Client: The target is an HTH ArsR-type domain-containing protein, possibly just one domain of it. Its sequence is: MTMPSTPMALAASAHKASRLLKLMASEQRLMILCKLSEAEQSAGELTELVGLSQGAASQHLQKMRSEGLVDTRRDAQTIYYRLADDAARQVIDLLCNIYGKGD

The starting binder is a nanobody: EVQLLESGGGLVQPGGSLRLSCAASGFDFSRWAMSWVRQAPGKGPEWVSGITSIGDFIYYADSVKGRFTISRDNSKNTLYLQMNSLRAEDTAVYYCARARGLRYSRTIDYRGQGTLVTVSS

Backbone model:
């Protein structure tokens, strides 16, 4: 016996997916998330990566943190960012497989 | 200098168990996601399992789900793979790897020499 999705359940799933994709739809955010998928990075390392001002990079990081895509941990004087969202991690892994394999 | 050293392989009967270890040095292991990749004779590499830097997300290839368990001990800079209910098709050289994300990548930056697991009756 199979219980198909109701229209309301499908709409809720689409909303969650759409919100995630909208949050990730920035070249700078994608660069940040891709780097974080492999290792934790400091704010300075991420700022250097994206080539933005410190303030502009901080705005991206703050938004992603407030939405739960990334979180932080402290190691002495350094704050490290890490990827915190499972769905975002899977999407980034897929995109890296499609576009980032430049062997 | 990044070094990864796999151990724990050997000959085992079908249905048996092995635990692989990977000792890491030369980098900050606790910052990195890690994976196990295997390569059977005459075949290309196959991603087996991945684990995030702090172990909060873990992933498995369908072929090993329910039989293999990845884990890590960041205080010992060590990655593990517990392999249960082993089958002949699990015969391969197993590699510990730093790789982008938690899936196989052609750009596996560093891997060890590997450890041979042979499953044979």
């Amino acid at each position: 016996m199979t219980m198909p999705s109701t229209p309301m359940a499908l709409a809720a799933s689409a909303h969650k997916a759409s919100r995630l994709l909208k949050l990730m739809a920035s070249e700078q955010r994608l660069m940040i998330l891709c780097k974080l998928s492999e290792a934790e990075q400091s704010a300075g390392e991420l700022t250097e990566l994206v080539g933005l001002s410190q303030g502009a990079a901080s705005q991206h990081l703050q938004k992603m943190r407030s939405e739960g895509l990334v979180d932080t941990r402290r190691d002495a004087q350094t704050i490290y960012y890490r990827l915190a969202d499972d769905a975002a991690r899977q999407v980034i892994d897929l995109l890296c497989n499609i576009y980032g394999k430049g062997d | 200098e990044v070094q990864l050293l796999e151990s724990g392989g050997g000959l085992v009967q079908p249905g048996g168990s092995l635990r692989l270890s990977c000792a890491a040095s030369g980098f900050d292991f606790s910052r990195w996601a890690m994976s196990w990749v295997r390569q059977a004779p005459g075949k290309g590499p196959e991603w087996v399992s991945g684990i995030t830097s702090i172990g909060d997300f873990i992933y498995y290839a369908d072929s090993v789900k329910g039989r293999f368990t990845i884990s890590r001990d960041n205080s010992k800079n060590t990655l593990y793979l517990q392999m249960n209910s082993l089958r002949a098709e699990d015969t391969a050289v197993y590699y510990c790897a730093r790789a982008r994300g938690l899936r196989y990548s052609r750009t596996i930056d560093y891997r060890g020499q590997g450890t041979l697991v042979t499953v044979s009756s």

Where does it sit?

Consultant: On a patch of helices, strands and loops rich in charged residues, including the target's Glu38, Glu40, Arg82, Asp86 and Arg89. All structures and outcomes here come from computational prediction, not measurement. Numbering is sequential along each chain and follows no antibody scheme. Each step mutates the best binder so far, the incumbent, and is compared with it.

Client: What does Arg103Tyr in CDR3 do?

Consultant: It ranks far worse. The arginine only grazes target Asp93, yet with tyrosine there is no reliable pose. Losing a positive charge near an acid may matter, but so slight a contact explains little.

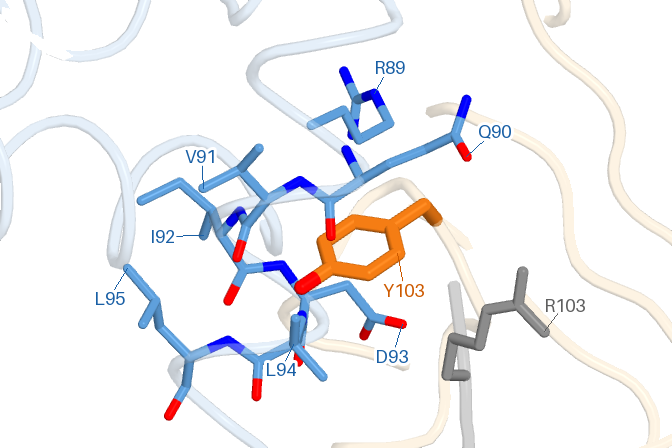
Arg103Tyr overlaid on the earlier pose near target Asp93, with the old side chain gray, the new one orange and target residues blue. Each close-up shows one of several predicted models, with close polar atoms joined by dashes; the text follows the consensus of the predictions, so the two can differ.

Client: And Ser53Arg in CDR2?

Consultant: Also far worse. The serine hydrogen-bonds to target Glu40, while the variant cannot be placed with confidence. Arginine complements the charge but is probably too long for the space.

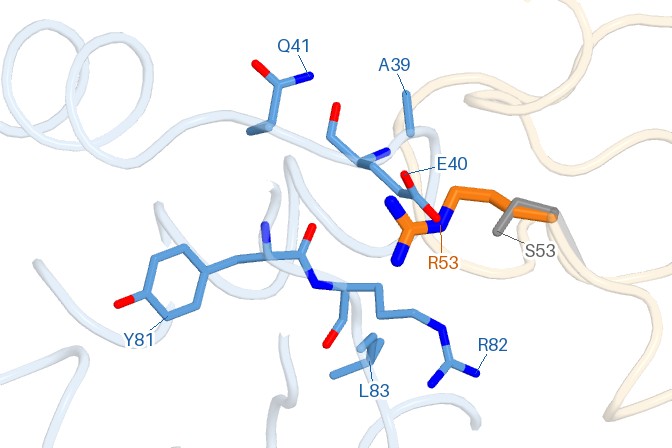
Ser53Arg overlaid on the earlier pose near target Glu40 and Arg82.

Client: What about Arg31Tyr in CDR1?

Consultant: That ranks far below the incumbent. The arginine hydrogen-bonds to the backbone of target Glu40, rests against Glu40 and Tyr80, and forms a salt bridge with Glu45. Tyrosine cannot supply that charge, which may be why the pose becomes uncertain.

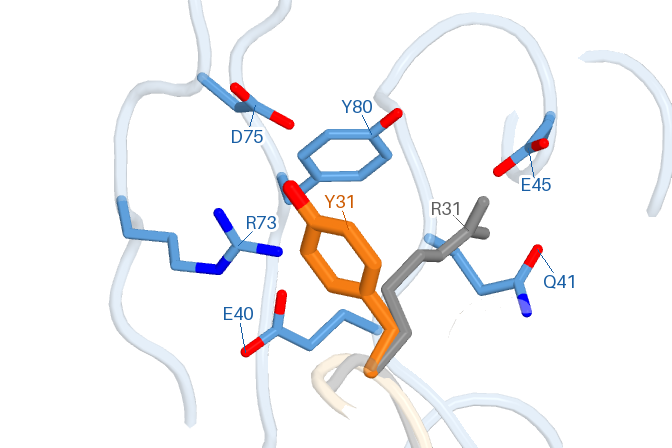
Arg31Tyr overlaid on the earlier pose near target Glu40, Glu45 and Tyr80.

Client: Suppose Ser30Arg in CDR1 comes with Phe57Tyr and Tyr59Leu in CDR2?

Consultant: Together they rank far worse. Ser30 brushes target Glu40, Phe57 lies against target Ala84 and Asp86, and Tyr59 hydrogen-bonds to target Asp86 while touching Arg89 and Gln90. Leucine cannot make that bond, but the variant has no dependable pose and the blame cannot be divided.

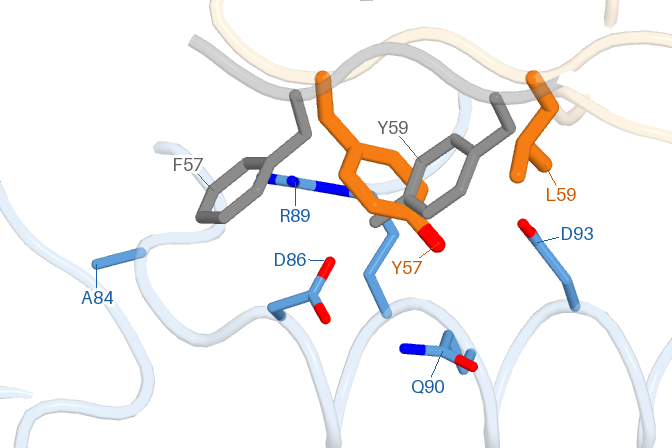
Phe57Tyr and Tyr59Leu beside target Ala84, Asp86 and Arg89.

Client: How about Trp32Val and Ala33Ile in CDR1, with Gly101Thr in CDR3?

Consultant: The ranking is worse. Trp32 covers target Glu38 and Ala39, Ala33 pairs backbones with that glutamate, and Gly101 skims target Asp93. Losing the ring or crowding the small positions could each explain why no clear pose emerges.

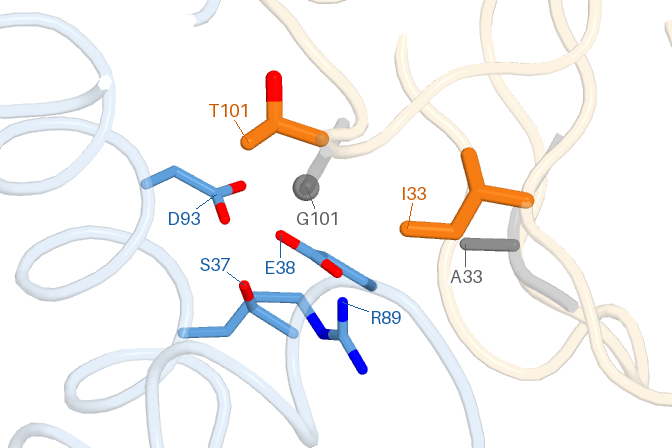
Ala33Ile and Gly101Thr near target Glu38 and Asp93.

Client: And Phe57Tyr with Ser105Leu and Thr107Ser in CDR3?

Consultant: This step ranks worse, and its placement is uncertain. Of the original residues, only Phe57 makes substantial contact: Ser105 has no lasting partner and Thr107 just reaches target Asp103. The contacts single out no cause.

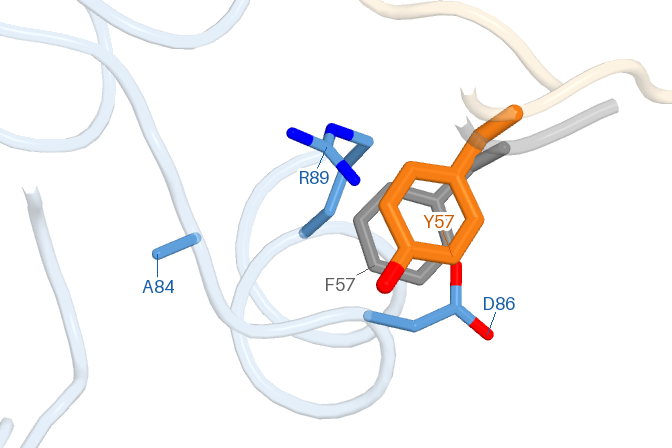
Phe57Tyr beside target Ala84, Asp86 and Arg89.

Client: What of Ile54Gln in CDR2, with Ala99Ser and Thr107Gly in CDR3?

Consultant: It ranks better, so all three mutations enter the incumbent. Ile54 leans on target Arg82, whereas Gln54 hydrogen-bonds to target Glu40 and lies against Arg73. Binder Ser53 also settles against Glu40. Position 99 still grazes target Glu38, and 107 loses its faint contact. A polar amide plausibly suits these charged surroundings, though its effect is not isolated.

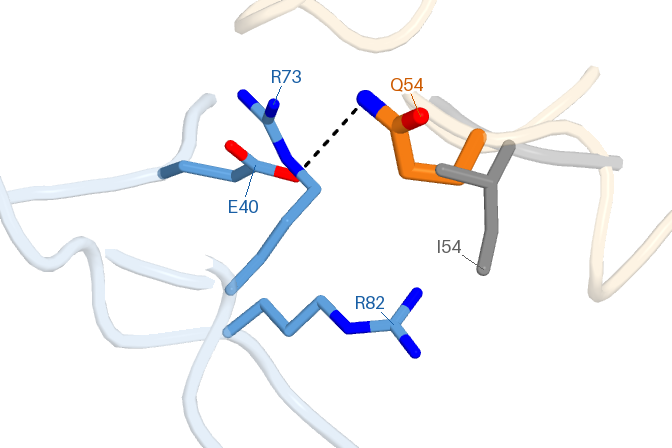
Ile54Gln among target Glu40, Arg73 and Arg82.

Client: How do Phe57Ala, Tyr59Leu and, in CDR3, Tyr104Leu fare?

Consultant: Worse than the new incumbent. Ala57 keeps only a trace of contact with target Arg89, Leu59 loses the hydrogen bond to target Asp86, and Leu104 gives up the tyrosine's packing against target Asp93, Leu94 and Asn97. Binder Gln54 gains contact with target Arg82, and binder Asp56 a salt bridge to Arg89, apparently too little to replace the rings.

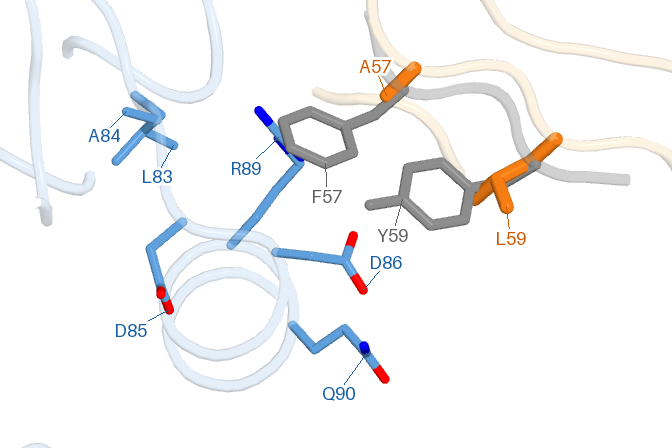
Phe57Ala and Tyr59Leu near target Ala84, Asp86 and Arg89.

Client: And Ala33Tyr, Tyr59Val and Ser99His?

Consultant: That combination ranks worse and yields no trustworthy pose. Ala33 and Ser99 both sit by target Glu38, where rings may not fit, and valine lacks the hydroxyl that Tyr59 offers target Asp86. Any of these could contribute.

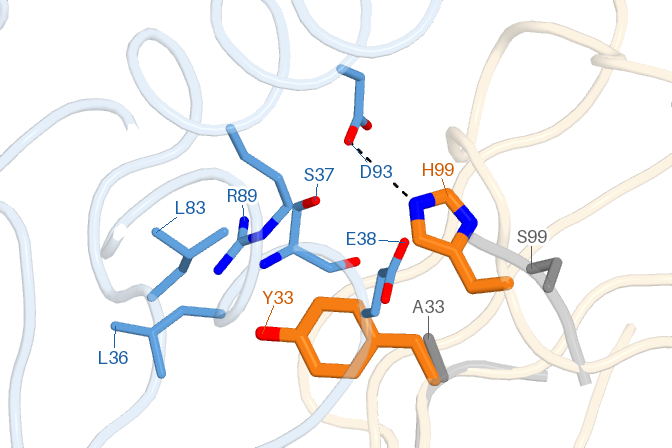
Ala33Tyr and Ser99His near target Leu36, Ser37 and Glu38.

Client: What does Trp32Arg do alone?

Consultant: The design ranks far worse. Tryptophan's packing over target Glu38 and Ala39 gives way to an unresolved pose, suggesting that a broad ring matters more here than an opposite charge.

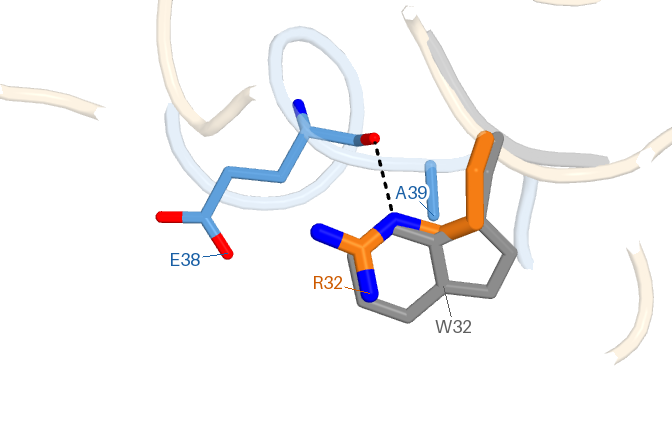
Trp32Arg beside target Glu38 and Ala39.

Client: And Phe57Tyr by itself?

Consultant: It ranks about level, so phenylalanine stays. Tyrosine still meets target Asp86 and Arg89, though no longer Ala84. The hydroxyl seems tolerated, hinting that the earlier combinations containing it suffer from their other mutations, although the background differs.

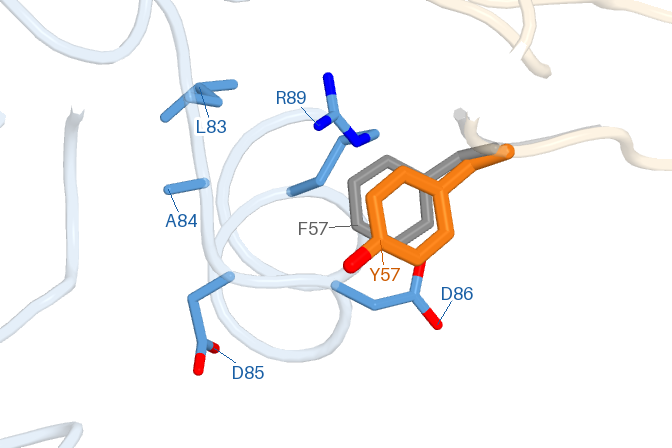
Phe57Tyr near target Ala84, Asp86 and Arg89.

Client: What about Thr52Ile in CDR2?

Consultant: It comes out worse. Both residues rest against target Arg89, so the contacts do not explain the drop. The missing hydroxyl is one possibility.

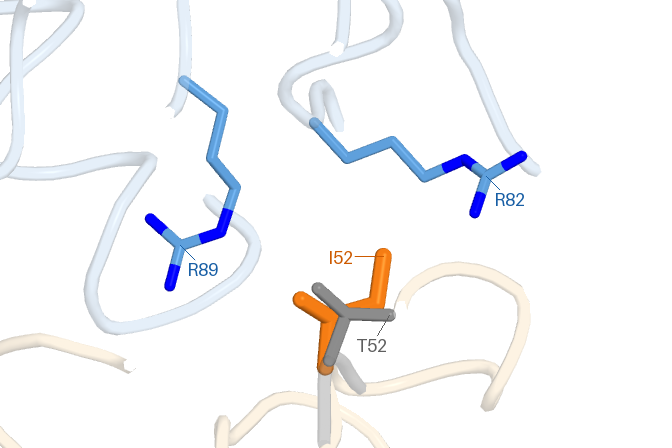
Thr52Ile near target Arg82 and Arg89.

Client: And Arg100Ser in CDR3?

Consultant: The ranking is essentially unchanged, and the incumbent stands. Serine trades packing and a salt bridge with target Glu38 for a glancing touch, and binder Leu102 loses its backbone hydrogen bond to target Asp93. Surface salt bridges often add little because water competes for the charges, which may apply here.

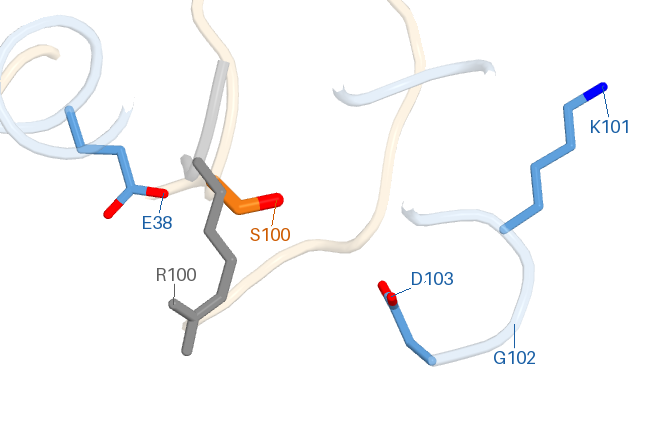
Arg100Ser near target Glu38 and Asp103.

Client: How does Arg31His compare?

Consultant: Far worse, with no credible pose. Histidine is shorter and mostly neutral. Like tyrosine, it presumably cannot span target Glu40 and Tyr80 while pairing with Glu45.

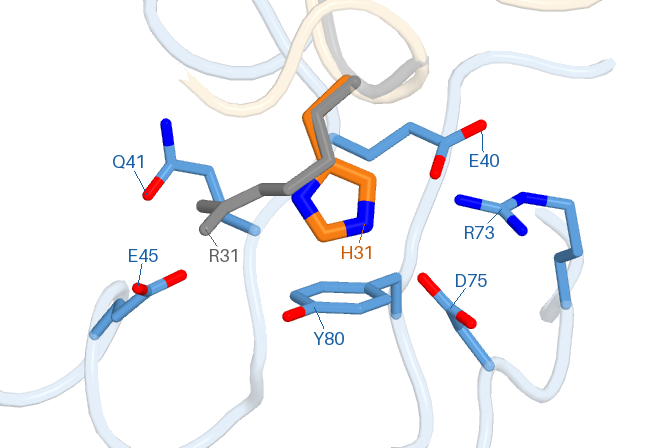
Arg31His overlaid on the earlier pose near target Glu40, Glu45 and Tyr80.

Client: And Phe57Arg?

Consultant: This mutation ranks far worse. The ring lies across target Ala84, Asp86 and Arg89, whereas the variant has no settled position. Lost packing and repulsion from Arg89 may outweigh any attraction to Asp86.

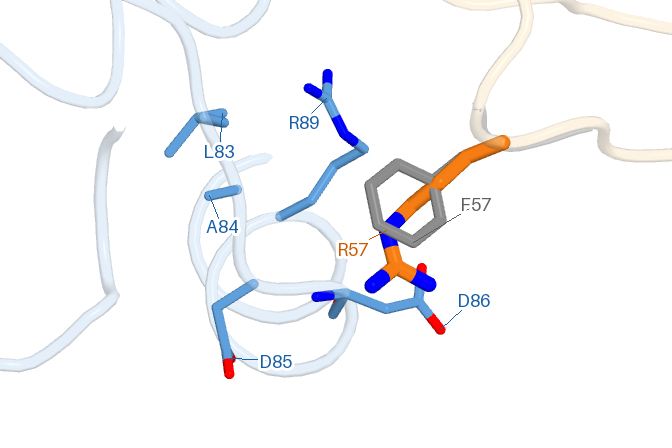
Phe57Arg overlaid on the earlier pose near target Ala84, Asp86 and Arg89.

Client: What happens with Asp109Ala in CDR3?

Consultant: It ranks better and becomes the incumbent. Neither residue holds a contact with the target, but binder Arg106 gains a hydrogen bond to the backbone of target Asn97, while binder Gln54 loses its bond to Glu40. The benefit looks indirect, perhaps through loop shape or less negative charge near an acidic site.

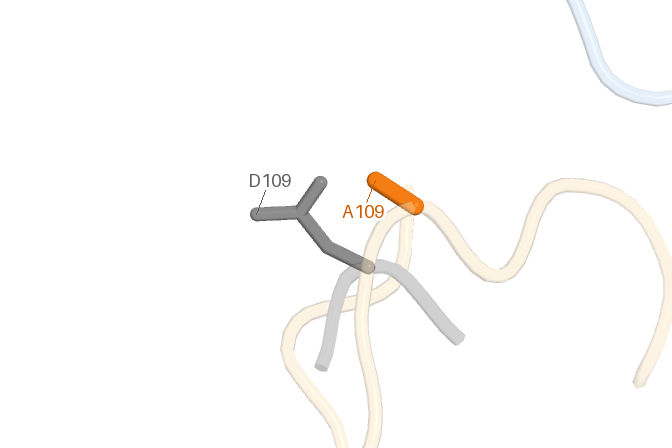
Asp109Ala, with no target residue close enough to draw.

Client: And Gln54Trp?

Consultant: It ranks worse. Glutamine touches target Arg73, and tryptophan adds contact with Arg82 and Glu40, including a hydrogen bond to the latter. Binder Asp56 also gains a salt bridge with Arg82. However, binder Ser53 loses its packing on Glu40, and Arg106 its bond to target Asn97, so the bulk may disturb the wider fit.

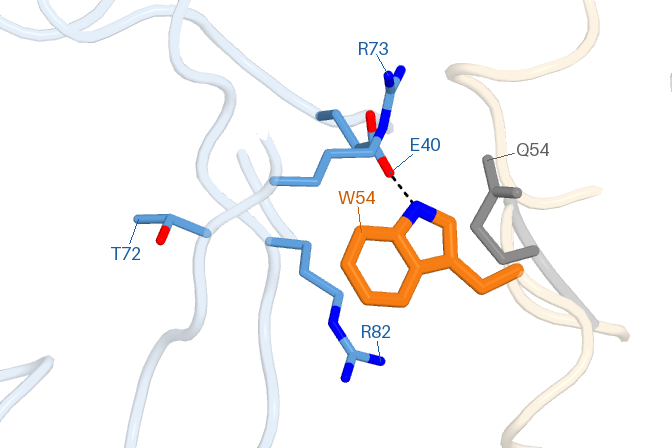
Gln54Trp among target Glu40, Arg73 and Arg82.

Client: What about Trp32Leu?

Consultant: Far worse, and the pose is unreliable. Leucine is hydrophobic but probably too small to replace the flat indole over target Glu38 and Ala39.

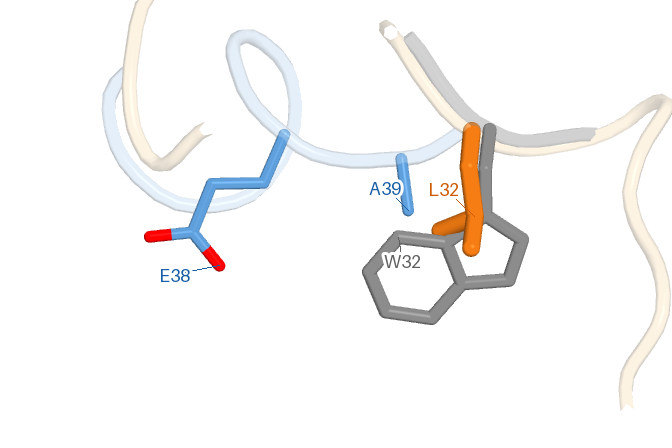
Trp32Leu beside target Glu38 and Ala39.

Client: And Thr52Tyr?

Consultant: That ranks far better and is carried forward. Where threonine rests on target Arg89, tyrosine hydrogen-bonds to the backbones of target Leu36 and Leu83 and lies against Arg82 and Leu83. Binder Ser53, Gln54 and Asp56 all engage Arg82 too, although CDR3 sheds contacts with target Glu38, Gln90 and Cys96. The likely advantage is a long, rigid side chain with a polar tip, which isoleucine lacks.

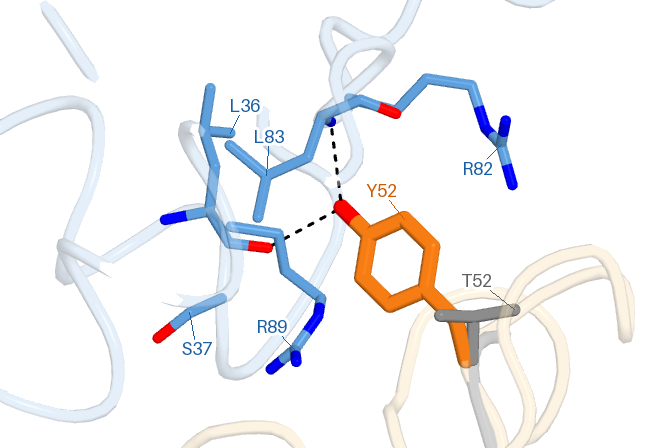
Thr52Tyr among target Leu36, Arg82, Leu83 and Arg89.

Client: Which design is best overall?

Consultant: The one carrying Thr52Tyr, Ile54Gln, Ala99Ser, Thr107Gly and Asp109Ala, which ranks far better than the start and has a confidently predicted interface: EVQLLESGGGLVQPGGSLRLSCAASGFDFSRWAMSWVRQAPGKGPEWVSGIYSQGDFIYYADSVKGRFTISRDNSKNTLYLQMNSLRAEDTAVYYCARSRGLRYSRGIAYRGQGTLVTVSS

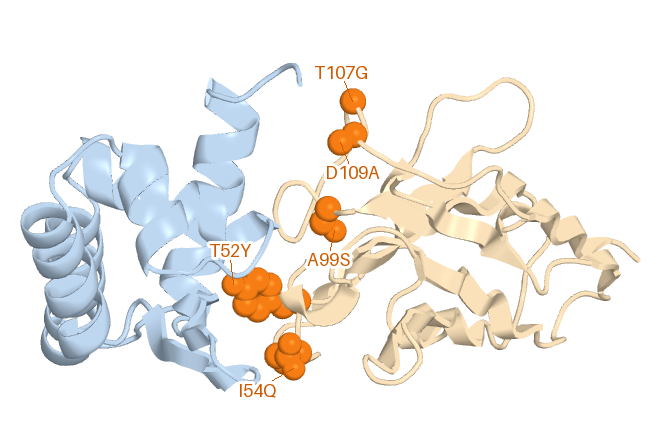
The final complex, with the target pale blue, the binder pale orange and side chains that differ from the start as orange spheres.

Client: So what does this target want from a binder?

Consultant: The predictions favor an interface carried by CDR1 and CDR2. In CDR1, that means Arg31 reaching target Glu40 and Glu45, Trp32 covering target Glu38 and Ala39, and Ala33 keeping its backbone bond. In CDR2, they favor Tyr52 reaching the target's backbone, a small polar Ser53, and probably a modest polar residue at 54, with Asp56 facing target Arg82. Position 57 suits phenylalanine or tyrosine, and Tyr59 appears useful against target Asp86 and Arg89, though it changes only in combinations.

In CDR3, they favor keeping Arg103 and prefer alanine to aspartate at 109, while 100 tolerates serine. They argue against arginine at 32, 53 or 57 despite nearby acids, against aliphatic replacements at 32 or 52, and against tryptophan at 54, even with its extra local contacts.